User: Which surface does this nanobody cover on its target, the UBX domain-containing protein from Haemonchus placei?

Target: MCISRRGGLIFFICFFKEARKAKASGLPPPEASAPTQASSSPAPKTEYKEAMIQVRLPSGQAVRQSFGASEPLSAVRLWLEINHSDGTPFSLLMPFPRKLMTDEDYDKPLKELGLVPSANFVMTR

Starting nanobody: QVQLQESGGGLVQAGGSLRLTCALSERNDNIIRLGWFRQPPGKEREFVASLNVINGREHYTDSVKGRFTISRDNAENTLYLQMNSLKTEDTAVYYCAARVPVYRGAFYLHYYWGQGTQVTVSS

A model of the two together, with the target as the first chain:
């Protein structure tokens, strides 16, 4: 565990230096998933512990990283900023249902945002 | 807080060179990326180059690739932009920038900016 007086400093460094896979616990997804169904298959009543996040870069390349379900969206944002950005400003777009992620979303767990067990984003400029 | 001060701008003939310098405050632990942006006359500020502090990767906008080089002196806490083969379209105010994640009850990714240094390239 990494803790500092300024919280975010050491917390950020720990996330990056330890990151091989991100992990967390979280909340259920939103209802926005549309056509698929469902399904369901409710056969196992297991909660997913991880989210596989895929992001399509402006180059057209798609990149993937696993995160814990309770990790905030800011962890995904930092992963992109560090590993897949040239420093130009960008936003994250969930293409279906269409949603441009806002500052309020970044503090929410992936599970609460409906991004577990997997989600796709587009990095937009 | 990160404070940045640019220097090294000036007037230079096309084909010439300049080296911009950015002195940073000592708060390097939070910075994930250092960069240079520029604002040409009558235009919006645009990206020029960046240096990823975590993995060392360099990025350049297409119009400066092969001509500009970003570098850092960790001991002097200084960022540089070596600009070679300058063109009149490189005329701009150049800004040093530091990308910093900030956590104050909510998460933000913030750029801290210097005041800028003028580069003018005459034909």
């Amino acid at each position: 565990m990494c803790i500092s007086r300024r919280g975010g400093l050491i917390f950020f460094i720990c996330f990056f230096k330890e990151a091989r896979k991100a992990k967390a616990s979280g909340l259920p997804p939103p209802e926005a998933s549309a056509p698929t169904q469902a399904s369901s298959s409710p056969a196992p009543k297991t909660e997913y512990k991880e989210a596989m996040i895929q992001v399509r870069l402006p180059s057209g390349q798609a990149v993937r990283q696993s995160f814990g379900a309770s990790e905030p969206l800011s962890a995904v944002r930092l992963w992109l900023e560090i590993n897949h950005s040239d420093g130009t400003p960008f936003s994250l777009l969930m293409p279906f249902p269409r949603k441009l992620m806002t500052d309020e979303d970044y503090d929410k767990p992936l599970k609460e945002l409906g991004l577990v067990p997997s989600a796709n984003f587009v990095m937009t400029r | 807080q990160v404070q940045l001060q640019e220097s090294g701008g000036g007037l230079v003939q096309a084909g010439g060179s300049l080296r911009l310098t950015c002195a940073l405050s000592e708060r390097n632990d939070n910075i994930i990326r250092l960069g240079w942006f520029r604002q040409p006359p009558g235009k919006e500020r645009e990206f020029v180059a960046s240096l990823n502090v975590i993995n060392g990767r360099e990025h350049y906008t297409d119009s400066v690739k092969g001509r500009f080089t970003i570098s850092r002196d960790n001991a002097e806490n200084t960022l540089y932009l070596q600009m070679n083969s300058l063109k009149t379209e490189d005329t701009a105010v150049y800004y040093c920038a530091a990308r910093v994640p900030v956590y104050r009850g909510a998460f933000y990714l913030h750029y801290y900016w210097g005041q800028g240094t003028q580069v003018t390239v005459s034909s």

Model: It covers a helical patch and the loop beside it. The target's helices offer hydrophobic L9, L78 and I82 alongside charged R77 and E81, and the loop runs from S85 to T88. The binder's CDR3 lies mainly against the helices, while CDR1 and CDR2 reach both parts. Numbering is sequential along each chain, not by an antibody scheme. All structures and outcomes here are computed, and none has been checked by experiment.

User: What does L109F/Y111H in CDR3 do?

Model: The modelled interface improves greatly, and this candidate becomes the baseline. L109 rests against the target's R77 and E81, and the larger F109 also reaches L78. H111 gives up the hydrogen bond from Y111 to the target's G87 backbone. Elsewhere, binder R33 gains a salt bridge to E81 but loses contact with D86, binder A106 meets P72, and binder F107 moves its backbone hydrogen bond from the target's D107 to S74. Fuller hydrophobic packing may explain the gain, but neither swap is tested alone.

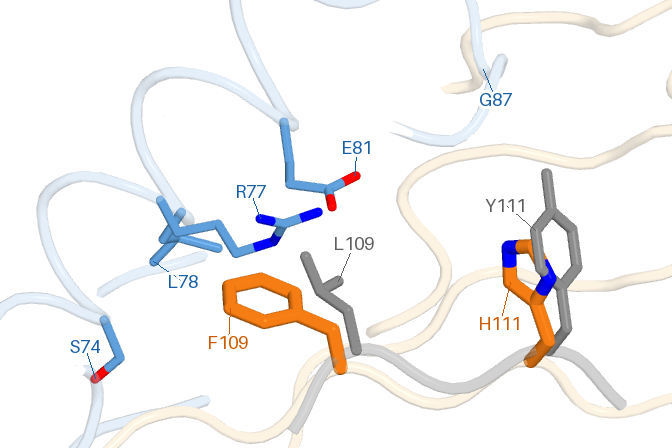
L109F/Y111H near target R77, L78, E81 and G87, with old side chains gray, new ones orange and target residues blue. These views use one predicted model apiece and draw its polar contacts as dashes; some don't hold up in repeat predictions, and the text doesn't count them.

User: And F107Y, in the same loop?

Model: Predicted affinity is higher, so Y107 joins the baseline. Like phenylalanine, it lies among the target's L9, F12, S74, A75 and L78, with a backbone hydrogen bond to S74. An aromatic ring suits this largely nonpolar patch, though the unchanged contacts don't show why the hydroxyl helps.

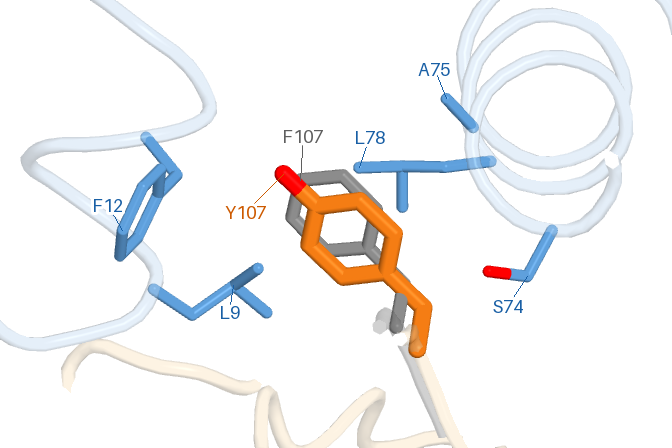
F107Y with target L9, F12, S74, A75 and L78.

User: How does N52S in CDR2 fare?

Model: The modelled interface deteriorates sharply. N52 hydrogen-bonds to the backbone of the target's I82, whereas the serine candidate has no reliable placement on the target. Serine is also polar, but may be too short to make that bond.

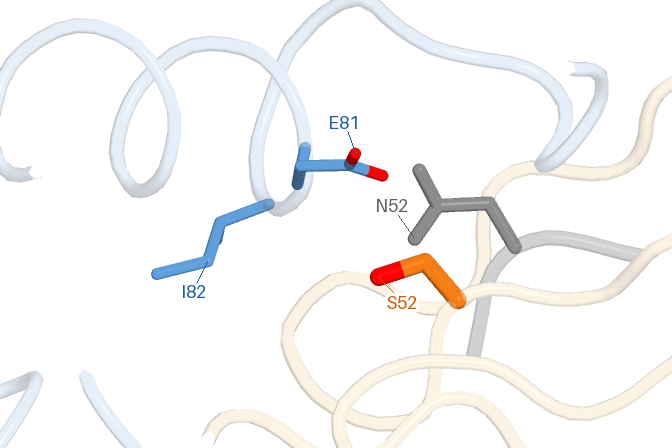
N52S beside target E81 and I82.

User: What about Y107M?

Model: Predicted affinity is far lower, and the binding arrangement becomes uncertain. Methionine is hydrophobic but flexible, so it probably cannot replace the broad, flat ring lying against the target's L9, F12 and L78.

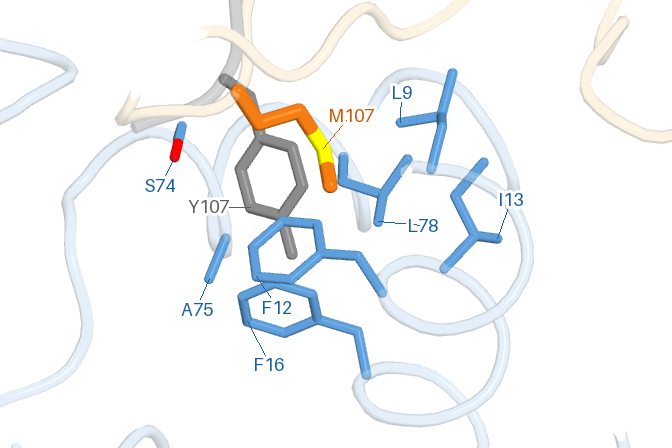
Y107M among target residues including L9, F12, A75 and L78.

User: What happens with N52R?

Model: The modelled interface deteriorates badly, with no trustworthy complex to inspect. Arginine can donate hydrogen bonds, but is much longer than asparagine and charged. Since serine also fares poorly, the bond to the target's I82 backbone seems to need asparagine's particular reach and shape.

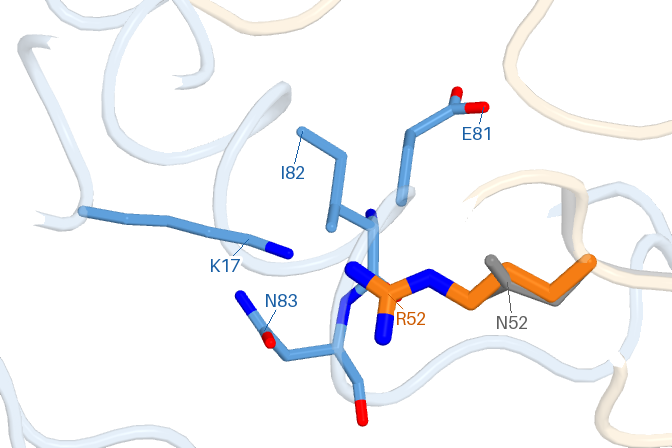
N52R laid onto the baseline's pose, near target K17, E81, I82 and N83.

User: And Y107E?

Model: This candidate has much lower predicted affinity and no dependable pose. Glutamate removes the ring and brings a charge to the nonpolar patch around the target's A75 and L78. Neutral methionine also does badly, so losing the ring may be reason enough.

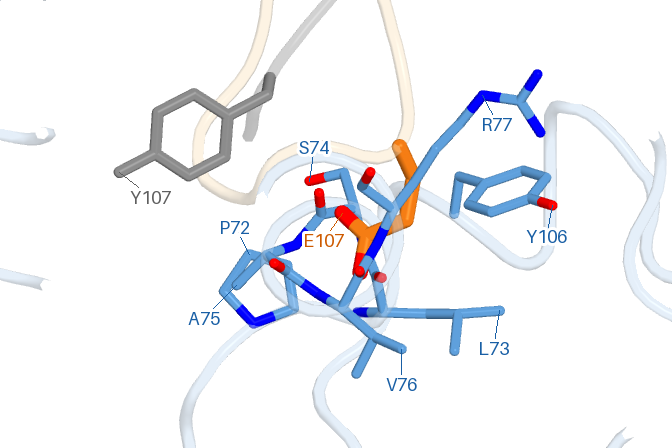
Y107E laid onto the baseline's pose, near target S74, A75, R77 and Y106.

User: What does I54P do in CDR2?

Model: Predicted affinity is lower. I54 touches the target's I13 and I82, while proline keeps only I82. Binder R33 also loses its contact and backbone hydrogen bond with the target's S85. Proline's compact ring probably covers less of the hydrophobic surface, and may constrain the loop.

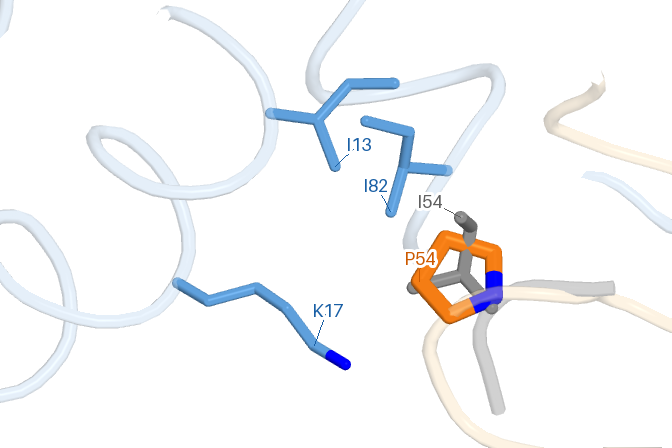
I54P with target I13, K17 and I82.

User: How about D29V/R33T in CDR1?

Model: The modelled interface deteriorates severely, and the binder's position is left in doubt. In the baseline, D29 touches the target's I10. R33 forms a salt bridge with E81, hydrogen-bonds to the E81 and S85 backbones, and lies along S85, D86 and G87. Short, neutral threonine is unlikely to span that network, but the valine may share the blame.

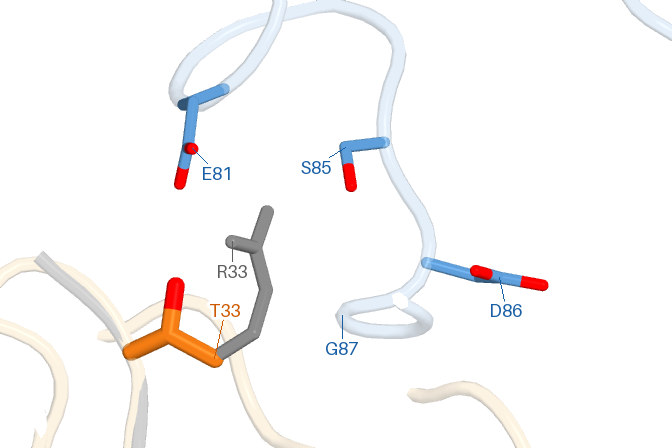
R33T laid onto the baseline's pose, with target E81, S85, D86 and G87.

User: What comes of Y103G in CDR3?

Model: Predicted affinity is much lower. Y103 only grazes the target's F12, and G103 makes no lasting contact, with the binder adopting a different pose. So slight a contact hardly explains the drop. Perhaps the ring supports the shape of CDR3, which glycine would loosen.

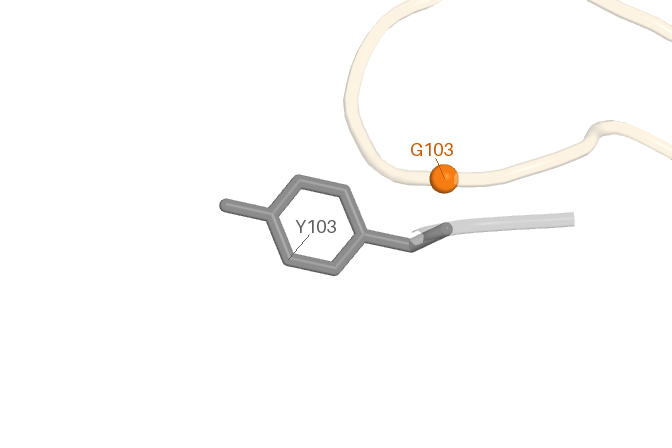
Y103G with the old binder laid onto the new pose and no target residue close enough to draw.

User: And R99Y, also in CDR3?

Model: Here the modelled interface deteriorates greatly. R99 forms a salt bridge with the target's E81, despite sitting near the positive R77. Tyrosine removes that repulsion and still touches and hydrogen-bonds to E81, but the charge pairing is gone, and binder R33 loses its hold on S85. The salt bridge appears to be worth more than the repulsion costs.

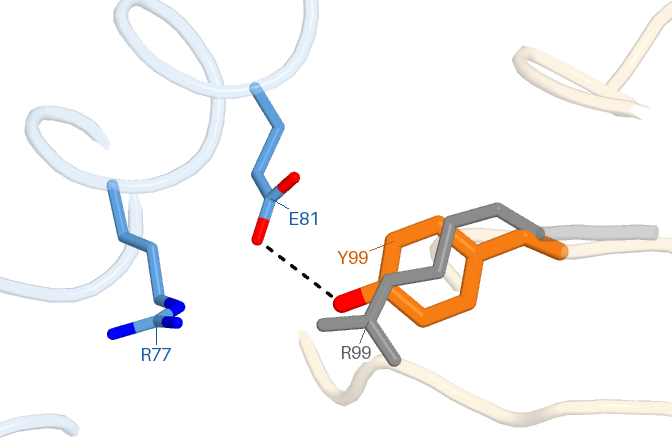
R99Y beside target R77 and E81.

User: What is the result of S50L in CDR2?

Model: Far lower predicted affinity, with no convincing way for the binder to dock. S50 hydrogen-bonds to the backbone of the target's D86. Leucine's side chain cannot do that, and its bulk probably crowds the target's loop.

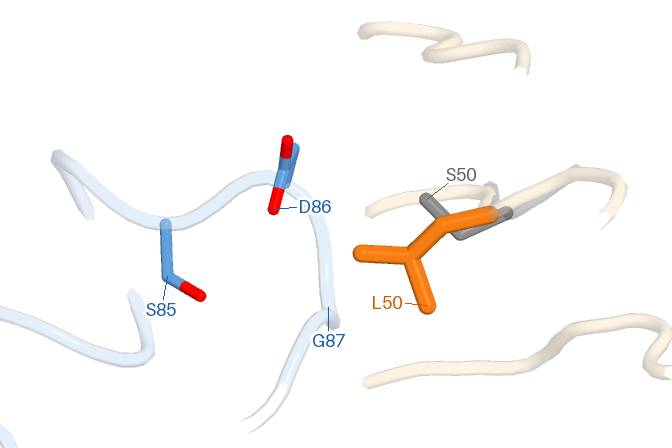
S50L laid onto the baseline's pose, next to target S85, D86 and G87.

User: How does P101V in CDR3 compare?

Model: The modelled interface improves, and V101 is carried forward with Y107, F109 and H111. Proline and valine both touch the target's L9 and L78, and binder R33 loses some packing against S85, so the contacts alone don't explain the gain. Branched valine may fit the leucines more snugly, or let the loop relax.

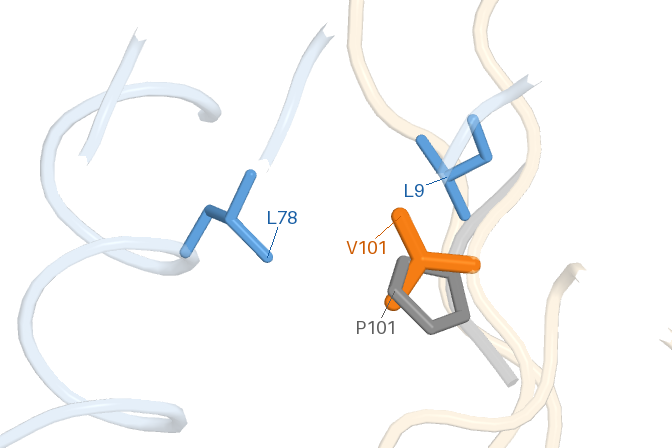
P101V against target L9 and L78.

User: What about R33P/I54G, in CDR1 and CDR2?

Model: Predicted affinity is drastically lower, and no credible pose emerges. Proline cannot supply R33's hydrogen bonds to the target's E81 and S85 backbones, and glycine has no side chain to cover I13 and I82 as I54 does. Either loss could matter, and this candidate cannot separate them.

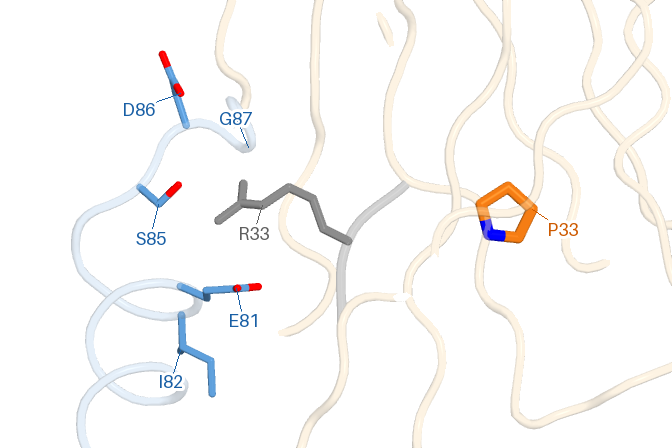
R33P laid onto the baseline's pose, near target E81, S85, D86 and G87.

User: What does Y108K change in CDR3?

Model: Predicted affinity stays about level, so the baseline keeps Y108. The tyrosine touches and hydrogen-bonds to the target's D107. Lysine forms a salt bridge with it instead, and binder A106 also comes into contact with that aspartate. The two ways of pairing with the acid seem roughly equivalent.

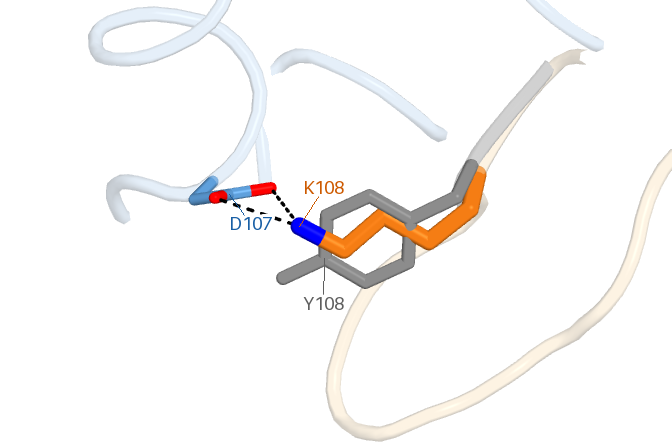
Y108K with target D107.

User: And N30T/R33K in CDR1?

Model: The modelled interface deteriorates. T30 touches the target's L9 just as N30 does. K33 keeps the hydrogen bonds to the E81 and S85 backbones and the contact with G87, but loses D86. Arginine's broader tip may fit the target's loop better, although an effect of T30 cannot be excluded.

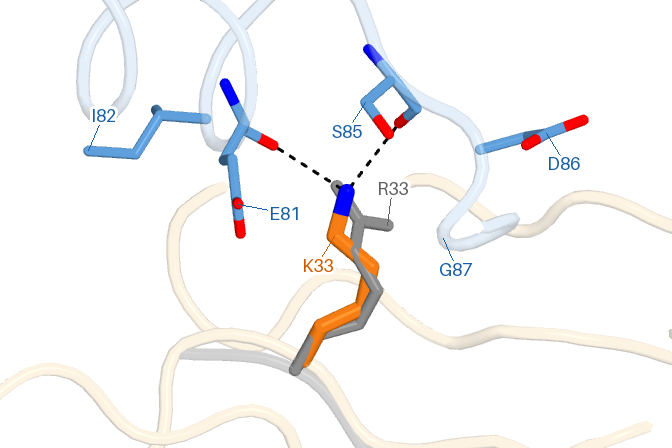
R33K with target E81, S85, D86 and G87.

User: How does Y103W fare?

Model: The modelled interface is essentially unchanged, and Y103 stays. In the current baseline the tyrosine rests against the target's F12, and tryptophan does the same. Set beside the glycine result, this suggests that a ring is useful here but a larger one adds little.

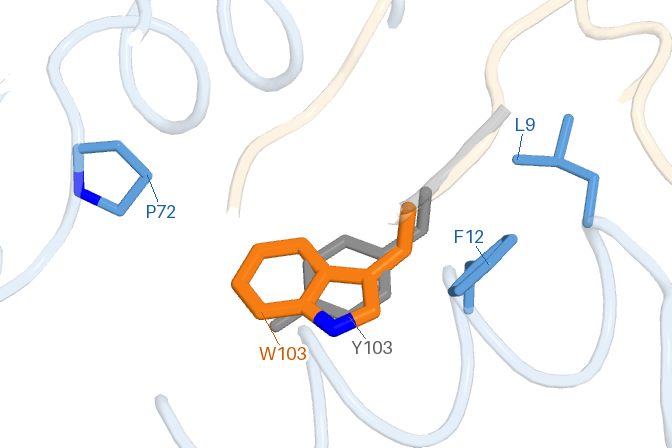
Y103W near target L9, F12 and P72.

User: What about I32L in CDR1?

Model: It makes little difference to predicted affinity and is not kept. I32 only brushes the target's I13, L78 and E81, while leucine settles against E81. Both are hydrophobic and the same size, which probably makes them interchangeable here.

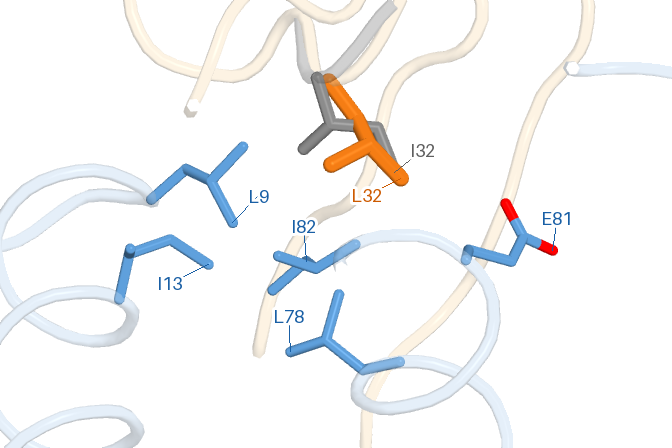
I32L among target residues including I13, L78 and E81.

User: And R57Y in CDR2?

Model: Predicted affinity is about the same, so R57 remains. It has only a glancing contact with the target's N83, and tyrosine has no persistent partner. In the binder's framework, F37 gains contact with the target's P89 while F47 loses T88. Position 57 seems peripheral.

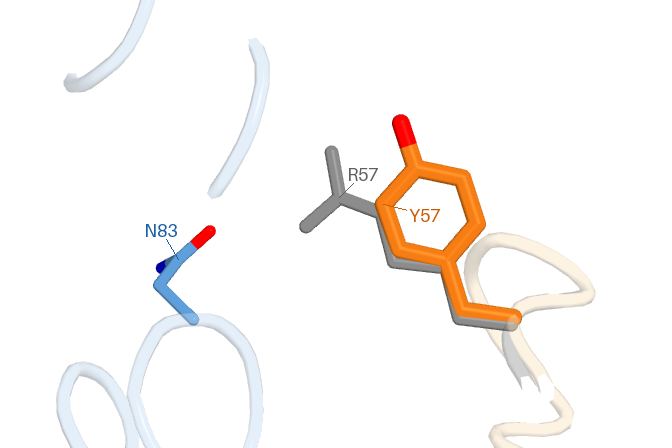
R57Y near target N83.

User: Which design comes out best, and what does this target want from a binder?

Model: The best carries P101V/F107Y/L109F/Y111H, all in CDR3. Its complex is confidently modelled, and its predicted affinity is far higher than the starting nanobody's.

Final nanobody: QVQLQESGGGLVQAGGSLRLTCALSERNDNIIRLGWFRQPPGKEREFVASLNVINGREHYTDSVKGRFTISRDNAENTLYLQMNSLKTEDTAVYYCAARVVVYRGAYYFHHYWGQGTQVTVSS

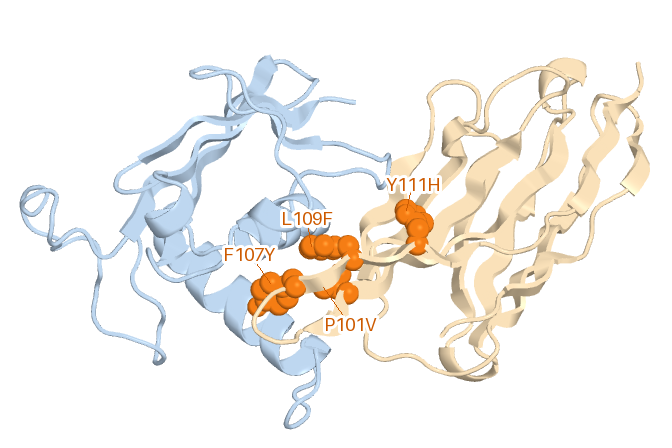
The whole final complex, with the target pale blue, the binder pale orange and the side chains that differ from the start as orange spheres.

On the target's helices, the predictions favor close hydrophobic coverage. The binder does best with an aromatic ring at 107, preferably tyrosine, against S74, A75 and L78, valine at 101 against L9 and L78, and isoleucine at 54 against I13 and I82. Tyrosine or tryptophan suits 103, beside F12. Phenylalanine at 109 covers R77, L78 and E81, though its benefit is seen only together with H111.

Around the target's E81 and the following loop, they favor precisely placed polar groups. Binder R99 supplies a salt bridge to E81, and binder R33, S50 and N52 hydrogen-bond to the target's backbone. The case for R33 is less direct, since it changes only in paired swaps.

They weigh against methionine or glutamate at binder position 107, glycine at 103, proline at 54, leucine at 50, serine or arginine at 52, and tyrosine in place of the charge at 99. Positions 32, 57 and 108 accept the alternatives tried, with no clear predicted gain.